Interviewer: The target is bacterial 2,3,4,5-tetrahydropyridine-2,6-dicarboxylate N-acetyltransferase: MDIKERLARHLGKTPNISAAAFVAPNATVHGDVKLGALSSVWYGCVLRGDINTIEIGEGSNIQDLAMVHLADDYGVKVGNYTTIGHSAIIHACTIGDECLIGMGATILDGAVIGDHCIVGANALVTQRFVAPAGSMILGSPAKVVRPLKETELQGLRAWAEKYVEVAKAHAARLG

The starting design is a 75-residue minibinder: SDELYQELLEELDEMVEEYYEIVAEFSASEGEEEEEYAEELDELYEEILETVAEYNAESDNPYTMADLLQHMYMS

Structure prediction before any mutation:
């Protein structure tokens, strides 16, 4: 599929965002984007589904100034109840359920982050990096440090659920 | 109390600063050195958890895992 066919397939689509709890007024959400129930997209975000698909799962939050874009070979899929920290760059990758992506982290093309992972603040996850479920991922370039501890695993869902409540409050105030 | 909470925050700030200093060393290392830094990160994290647990044992306003994740990885 060449670039003209990709643009024809994806650029003209209306983002499917009605299930989200909150989409900030100044976020740019364009093209082939699907936002799951209770998801949120925060101030100044850019989600650009112009040549492939972006899928954000239920209860996930894309925090202020984060950027989500993709490539010919890789769309973006973010699972359920995953937190994408402020100013993160999510490019052409797959992130599982109940992850925490630290502020300022960059995740590059073809990377696969399994369920229940933590990516540290300002980490650089390089192309086609694969982390098994339950990994602590730190550094630039990023590496798997260890499995998550039970207390970390339990905290990931709670953090995302807190953001669902914050999202509802912002939606109600702006509504 | 406010004093206990402020003491916790001060301890955490110092420990988290050290944590990310070790992350930089870990990221720059290979082989056995990398494994040693990974172990140092794990040991420091356990100390962080112990510090939080000691505060929670004396406080009626617990510091949660969500608070810790915010302190370490978010704003």
């Amino acid at each position: 599929m060449d670039i003209k066919e990709r643009l024809a397939r994806h650029l003209g689509k209306t983002p499917n965002i009605s299930a989200a709890a909150f989409v900030a007024p100044n976020a740019t959400v364009h093209g082939d984007v699907k936002l799951g129930a209770l998801s949120s997209v925060w101030y100044g975000c850019v989600l650009r589904g112009d040549i492939n698909t972006i899928e954000i799962g239920e209860g996930s939050n894309i925090q202020d100034l984060a950027m989500v874009h993709l490539a010919d070979d890789y769309g973006v899929k973010v699972g359920n109840y995953t937190t994408i920290g402020h100013s993160a760059i999510i490019h052409a990758c797959t992130i599982g359920d109940e992850c925490l992506i630290g502020m300022g982290a960059t995740i590059l093309d073809g990377a696969v982050i399994g369920d229940h992972c933590i990516v540290g603040a300002n980490a650089l996850v390089t192309q086609r990096f694969v982390a098994p479920a339950g990994s602590m991922i730190l550094g630039s370039p990023a590496k798997v440090v260890r499995p998550l501890k039970e207390t970390e695993l339990q905290g990931l869902r709670a953090w995302a659920e807190k953001y669902v409540e914050v999202a509802k409050a912002h939606a109600a105030r702006l509504g | 109390s406010d004093e206990l909470y402020q003491e916790l925050l001060e301890e955490l700030d110092e420990m988290v600063e050290e944590y990310y200093e070790i992350v930089a060393e870990f990221s720059a290392s290979e082989g056995e050195e990398e494994e040693e830094y990974a172990e140092e990160l794990d040991e420091l994290y356990e100390e962080i958890l112990e510090t939080v647990a000691e505060y929670n044992a004396e406080s009626d306003n617990p510091y949660t895992m969500a608070d810790l994740l915010q302190h370490m990885y978010m704003s």

What does the site look like?

Designer: All structures and binding outcomes here are computed, and none is measured. Binder helix 1 lies against the target's Ala121 and its stretch from Leu138 to Val145. Helix 2 brings acidic side chains to the target's Lys143, Arg146 and Lys149. Helix 3 and the tail cover a largely hydrophobic target patch around Leu100, Ile118, Met136 and Trp159. Each variant is compared with the template, the best design so far.

Interviewer: Does E35A/M74L bring stronger binding than the starting design?

Designer: Yes, stronger binding is predicted, and this becomes the template. Binder Leu74 keeps methionine's contacts with target Leu100 and Trp159, trading Gly85 and Gly102 for Thr83, while binder Leu69 gains target Leu156. Position 35 makes no lasting contact either way, so a better fit of branched leucine is the likelier cause, though it isn't isolated.

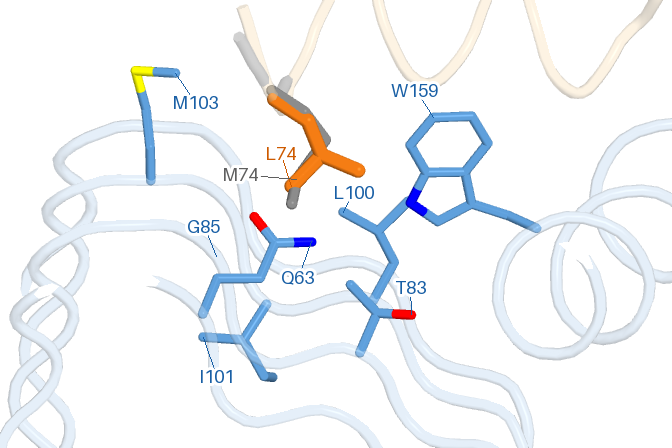
M74L near target Thr83, Leu100 and Trp159, with the old side chain gray, the new one orange and target residues blue. The close-ups each come from a single predicted structure, whose polar contacts are dashed; the text follows the consensus of the predictions, so the two can differ.

Interviewer: Evaluate Q70N/Y73F: better binder, worse binder, or equivalent?

Designer: Equivalent in the prediction, so the template stays. Binder Asn70 still meets target Trp159. Phe73 keeps tyrosine's contacts with target Leu100, Ile118, Gly120 and Met136, plus the backbone hydrogen bond to Met103, suggesting the hydroxyl is dispensable.

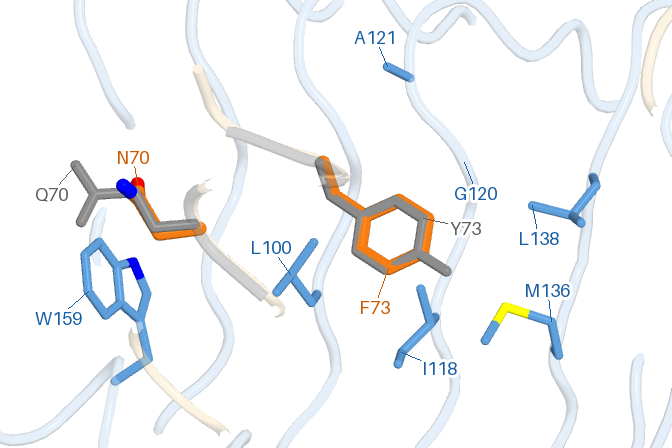
Q70N/Y73F beside target Leu100, Ile118, Met136 and Trp159.

Interviewer: What consequence does E46P/A66T have for binding?

Designer: Predicted binding becomes far weaker. Binder Glu46 forms a salt bridge with target Lys149; proline loses it and, lacking a backbone NH, may also distort helix 2. Thr66 touches target Trp159 as alanine does, so I suspect the proline more.

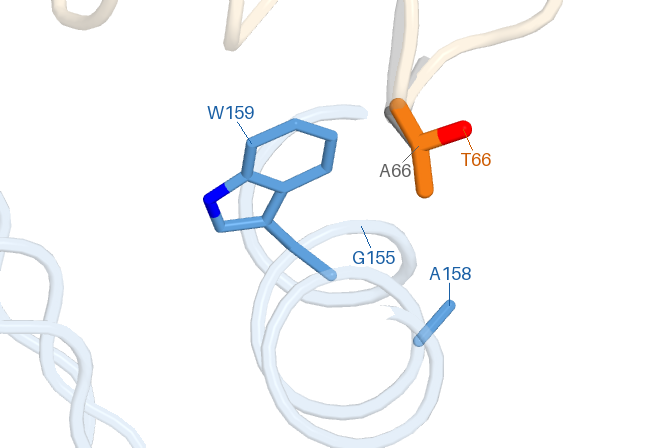
A66T beside target Gly155, Ala158 and Trp159.

Interviewer: Rate F26L/D42N as positive, negative, or null for affinity.

Designer: Negative, by the prediction. Binder Leu26 keeps the backbone hydrogen bond to target Lys143 but loses the ring's packing against Lys143 and Val145. Neutral Asn42 gives up salt bridges to target Arg146 and Lys149, and binder Ser27 loses part of its hold too. Either substitution could be responsible.

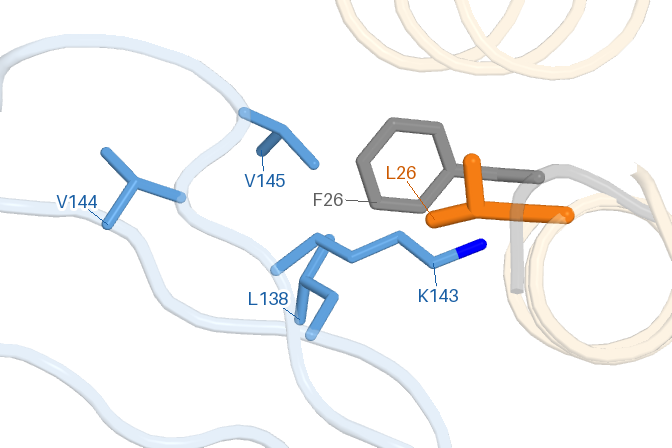
F26L near target Leu138, Lys143 and Val145.

Interviewer: Your verdict on Q70Y/L74M: a help, a hindrance, or neither?

Designer: A predicted hindrance. Binder Tyr70 still rests against target Trp159, but Met74 leaves Trp159 and Thr83 for Gly85 and Gly102. That fits a preference for leucine at 74, although the bulkier tyrosine may contribute.

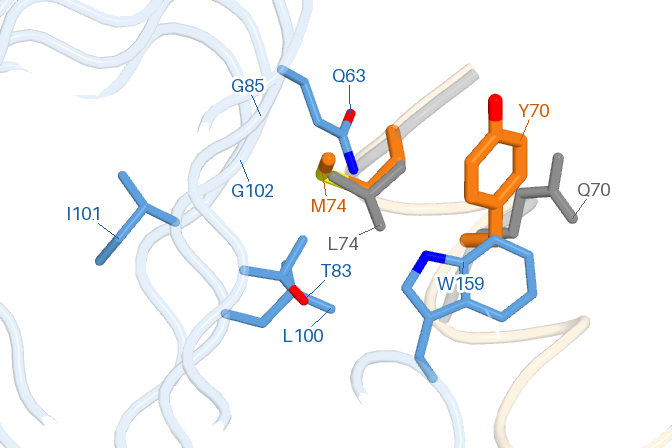
Q70Y/L74M among target Thr83, Gly85, Leu100 and Trp159.

Interviewer: Does F26Y/L49Y/Y73L bring stronger binding than the template?

Designer: No, predicted binding weakens greatly, and the binder can't be placed reliably, leaving no new contacts to read. In the template, Phe26 and Tyr73 pack against the target, while Leu49 only grazes target Lys149. Disturbing both aromatic sites is a plausible cause.

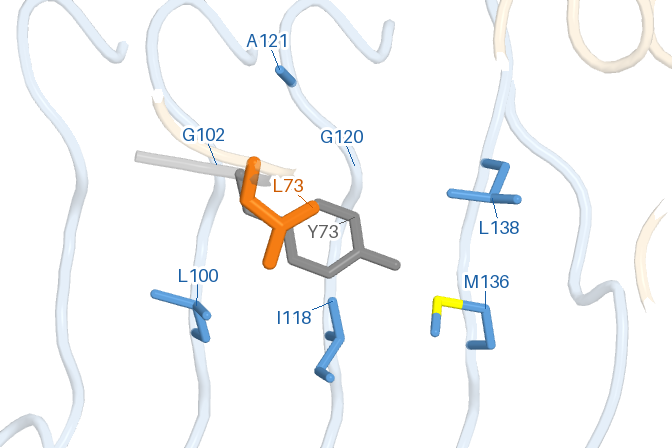
Y73L with target Leu100, Ile118, Gly120 and Met136.

Interviewer: Is Y20N/D42E/Q70L a better binder, a worse one, or equivalent?

Designer: A worse binder, as modelled. Binder Asn20 loses tyrosine's packing and hydrogen bond with target Ala121. Glu42 keeps the salt bridge to target Lys149 but loses Arg146, so length may matter as well as charge. Leu70 still meets target Trp159.

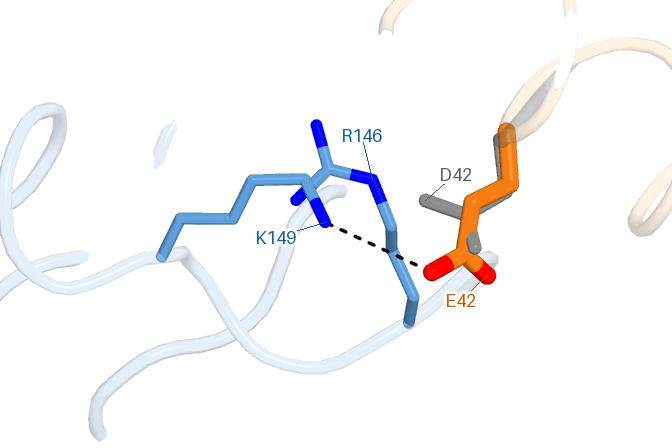
D42E beside target Arg146 and Lys149.

Interviewer: What does Y20S/V23L/F26Q do to binding?

Designer: Computed binding becomes far weaker, with no trustworthy placement. The template's Tyr20, Val23 and Phe26 form one face of helix 1, covering target Ala121, Leu138, Lys143 and Val145. Replacing both rings with smaller polar groups probably strips away much of that packing.

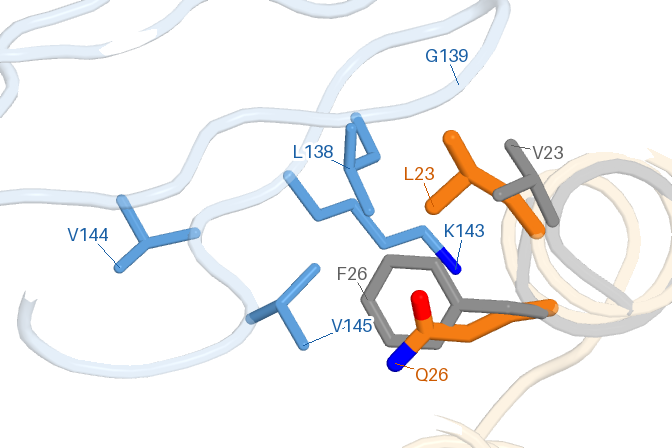
V23L/F26Q laid onto the template's pose, near target Leu138, Lys143 and Val145.

Interviewer: How do you rate M65D/Q70N for affinity?

Designer: Positive, the prediction says, and both substitutions enter the template. Binder Asp65 keeps target Thr151 but drops methionine's contacts with Glu152 and Gly155, while Asn70 stays against target Trp159. Binder Tyr45 also loses its hydrogen bond to Glu152. These contacts don't explain the gain.

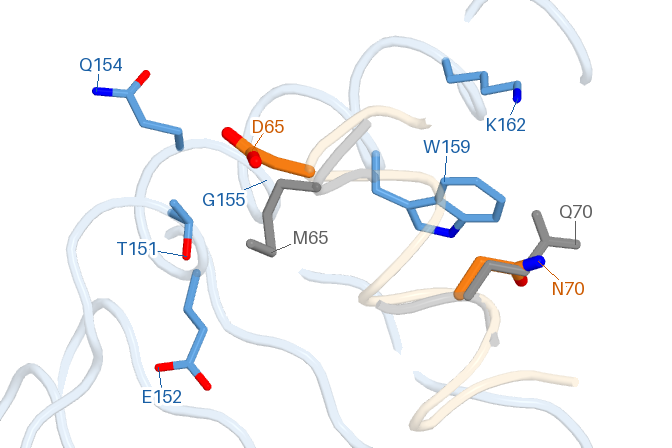
M65D/Q70N near target Thr151, Glu152, Gly155 and Trp159.

Interviewer: Is A24P/Y63M/A66G a help, a hindrance, or neither?

Designer: A help to predicted binding, and all three carry forward. Binder positions 24 and 63 have no persistent target contact before or after. Gly66 gives up alanine's packing against target Ala158 and Trp159, only brushing Gly155 and Trp159, while binder Leu74 gains target Gly102. Perhaps helix 3 settles differently, but the cause is unclear.

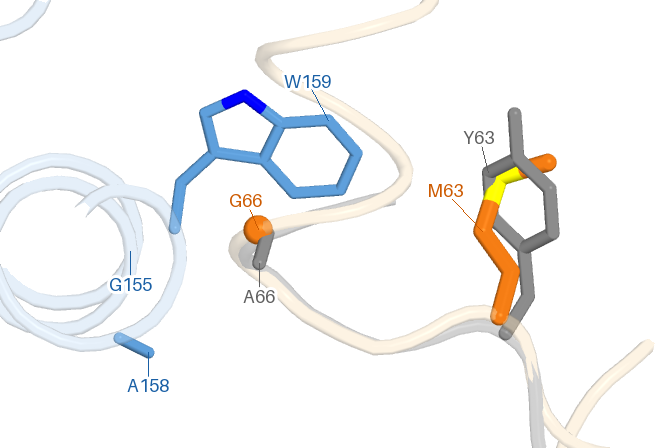
Y63M/A66G with target Gly155, Ala158 and Trp159.

Interviewer: Does L69A/Y73A strengthen binding?

Designer: No, modelled binding weakens sharply. The template's Leu69 reaches target Leu100, Ile118, Glu152, Gly155 and Leu156, with Tyr73 covering the adjoining patch. The alanines reach only Leu100, and the backbone bond to target Met103 disappears. Methyl groups seem too small to cover this hydrophobic surface.

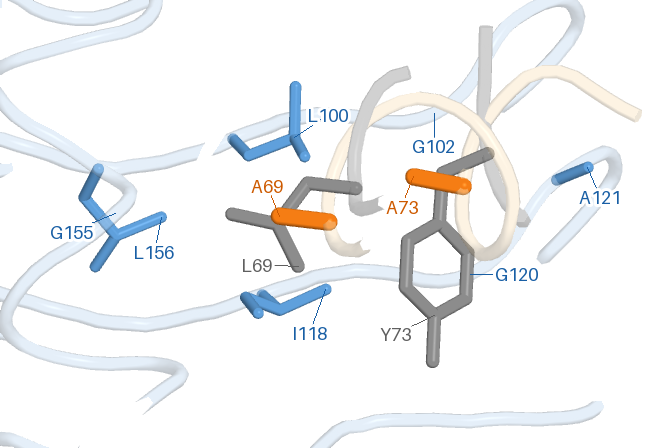
L69A/Y73A among target Leu100, Ile118, Gly120 and Leu156.

Interviewer: Evaluate L49Y/Y73N/L74Y: better, worse, or equivalent?

Designer: A far worse binder in the prediction. Binder Tyr49 settles against target Thr151, but Asn73 retains only target Leu100, and Tyr74 exchanges all of leucine's contacts for target Met103. Asparagine is probably too small and polar for its site, and tyrosine may be too large for leucine's.

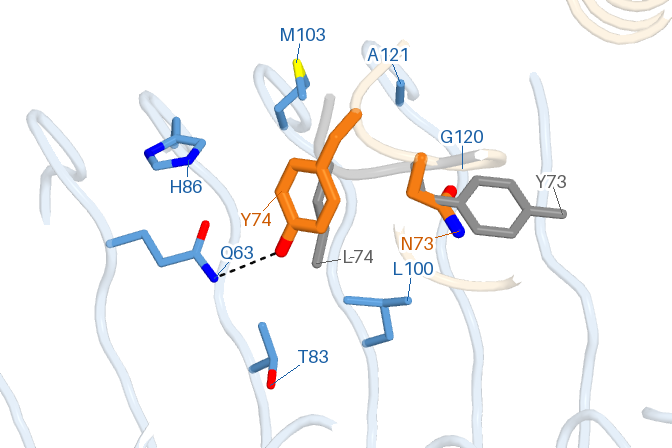
Y73N/L74Y near target Thr83, Leu100, Met103 and Gly120.

Interviewer: What follows from F26Q/Y45K/L49Y?

Designer: Binding is expected to become much weaker, and no dependable complex emerges. Binder Phe26 loses its ring, and Tyr45, which lies against target Lys149 and Glu152, becomes a lysine that Lys149 might repel. Every variant with Tyr49 also fares badly, so it may share the blame.

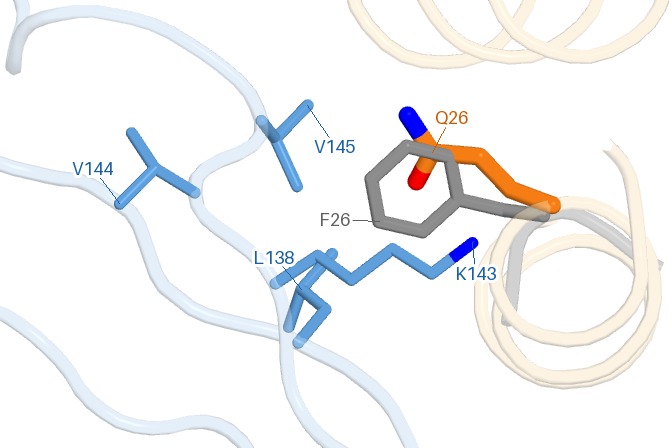
F26Q laid onto the template's pose, beside target Lys143 and Val145.

Interviewer: Rate Y20F/D67N/L74M: positive, negative, or null?

Designer: Negative for predicted affinity. Binder Phe20 loses hold of target Ala121, suggesting that this tyrosine's hydroxyl matters. Asn67 forfeits aspartate's salt bridge to target Lys162, and Met74 again lets go of target Thr83 and Trp159. The costs can't be separated.

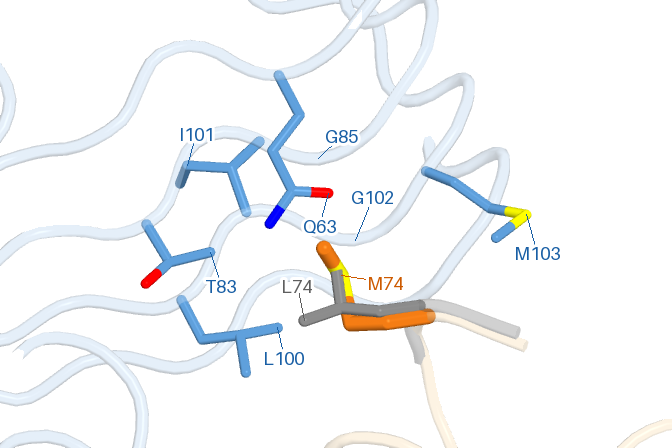
L74M among target Thr83, Gly85, Leu100 and Gly102.

Interviewer: What is your verdict on F26I/A38M/N70F?

Designer: A large hindrance, as computed. Binder Ile26 keeps target Val145 and the backbone bond to Lys143, but no longer packs against that lysine. Met38 reaches both, where alanine only skims Val145, and Phe70 keeps target Trp159. However, binder Tyr20, Ser27 and Leu41 each lose a contact, so the new shapes may displace their neighbours.

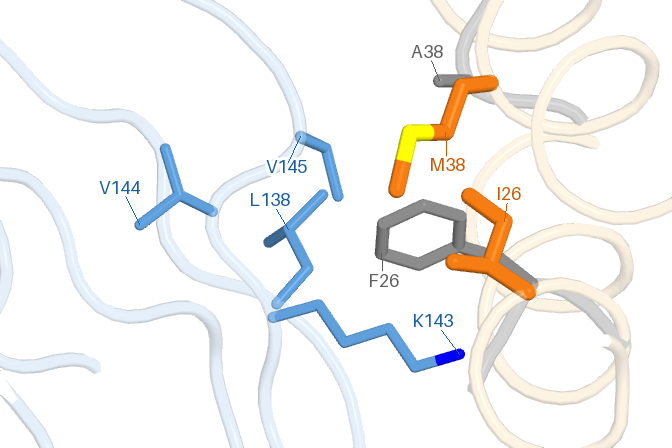
F26I/A38M beside target Leu138, Lys143 and Val145.

Interviewer: Which design comes out best overall?

Designer: The one carrying A24P/E35A/Y63M/M65D/A66G/Q70N/M74L, predicted to bind far better than the start, with a confidently modelled interface: SDELYQELLEELDEMVEEYYEIVPEFSASEGEEEAEYAEELDELYEEILETVAEYNAESDNPMTDGDLLNHMYLS

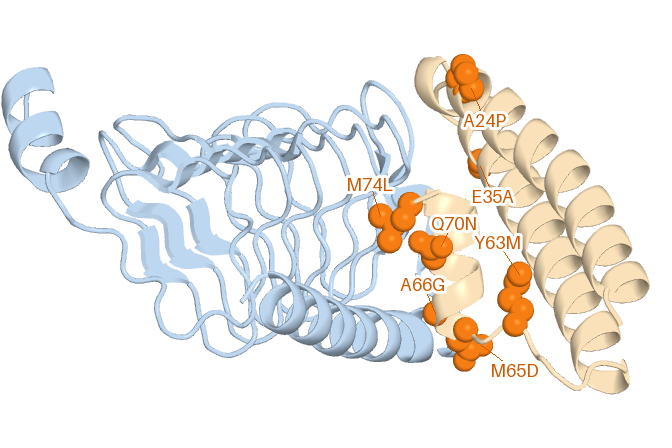
The final complex, with the target pale blue, the binder pale orange and side chains that differ from the start as orange spheres.

Interviewer: What does this target want from a binder?

Designer: The predictions favor substantial hydrophobic side chains over the target's Leu100 patch: leucine at binder positions 69 and 74, and tyrosine or phenylalanine at 73. On helix 1, they favor Tyr20 for bonding to target Ala121 and Phe26 for covering target Lys143 and Val145. Binder Asp42, Glu46 and Asp67 supply negative charge for target Arg146, Lys149 and Lys162, with binder Tyr45 packing beside Lys149. Compact Asp65, Gly66 and Asn70 appear to suit the face against the target helix.

They disfavor shrinking the hydrophobic anchors or making them polar, neutralizing those acids, and placing proline at 46, tyrosine at 49 or bulky hydrophobic groups at 70. Since every variant combines substitutions, each single-position preference remains an inference.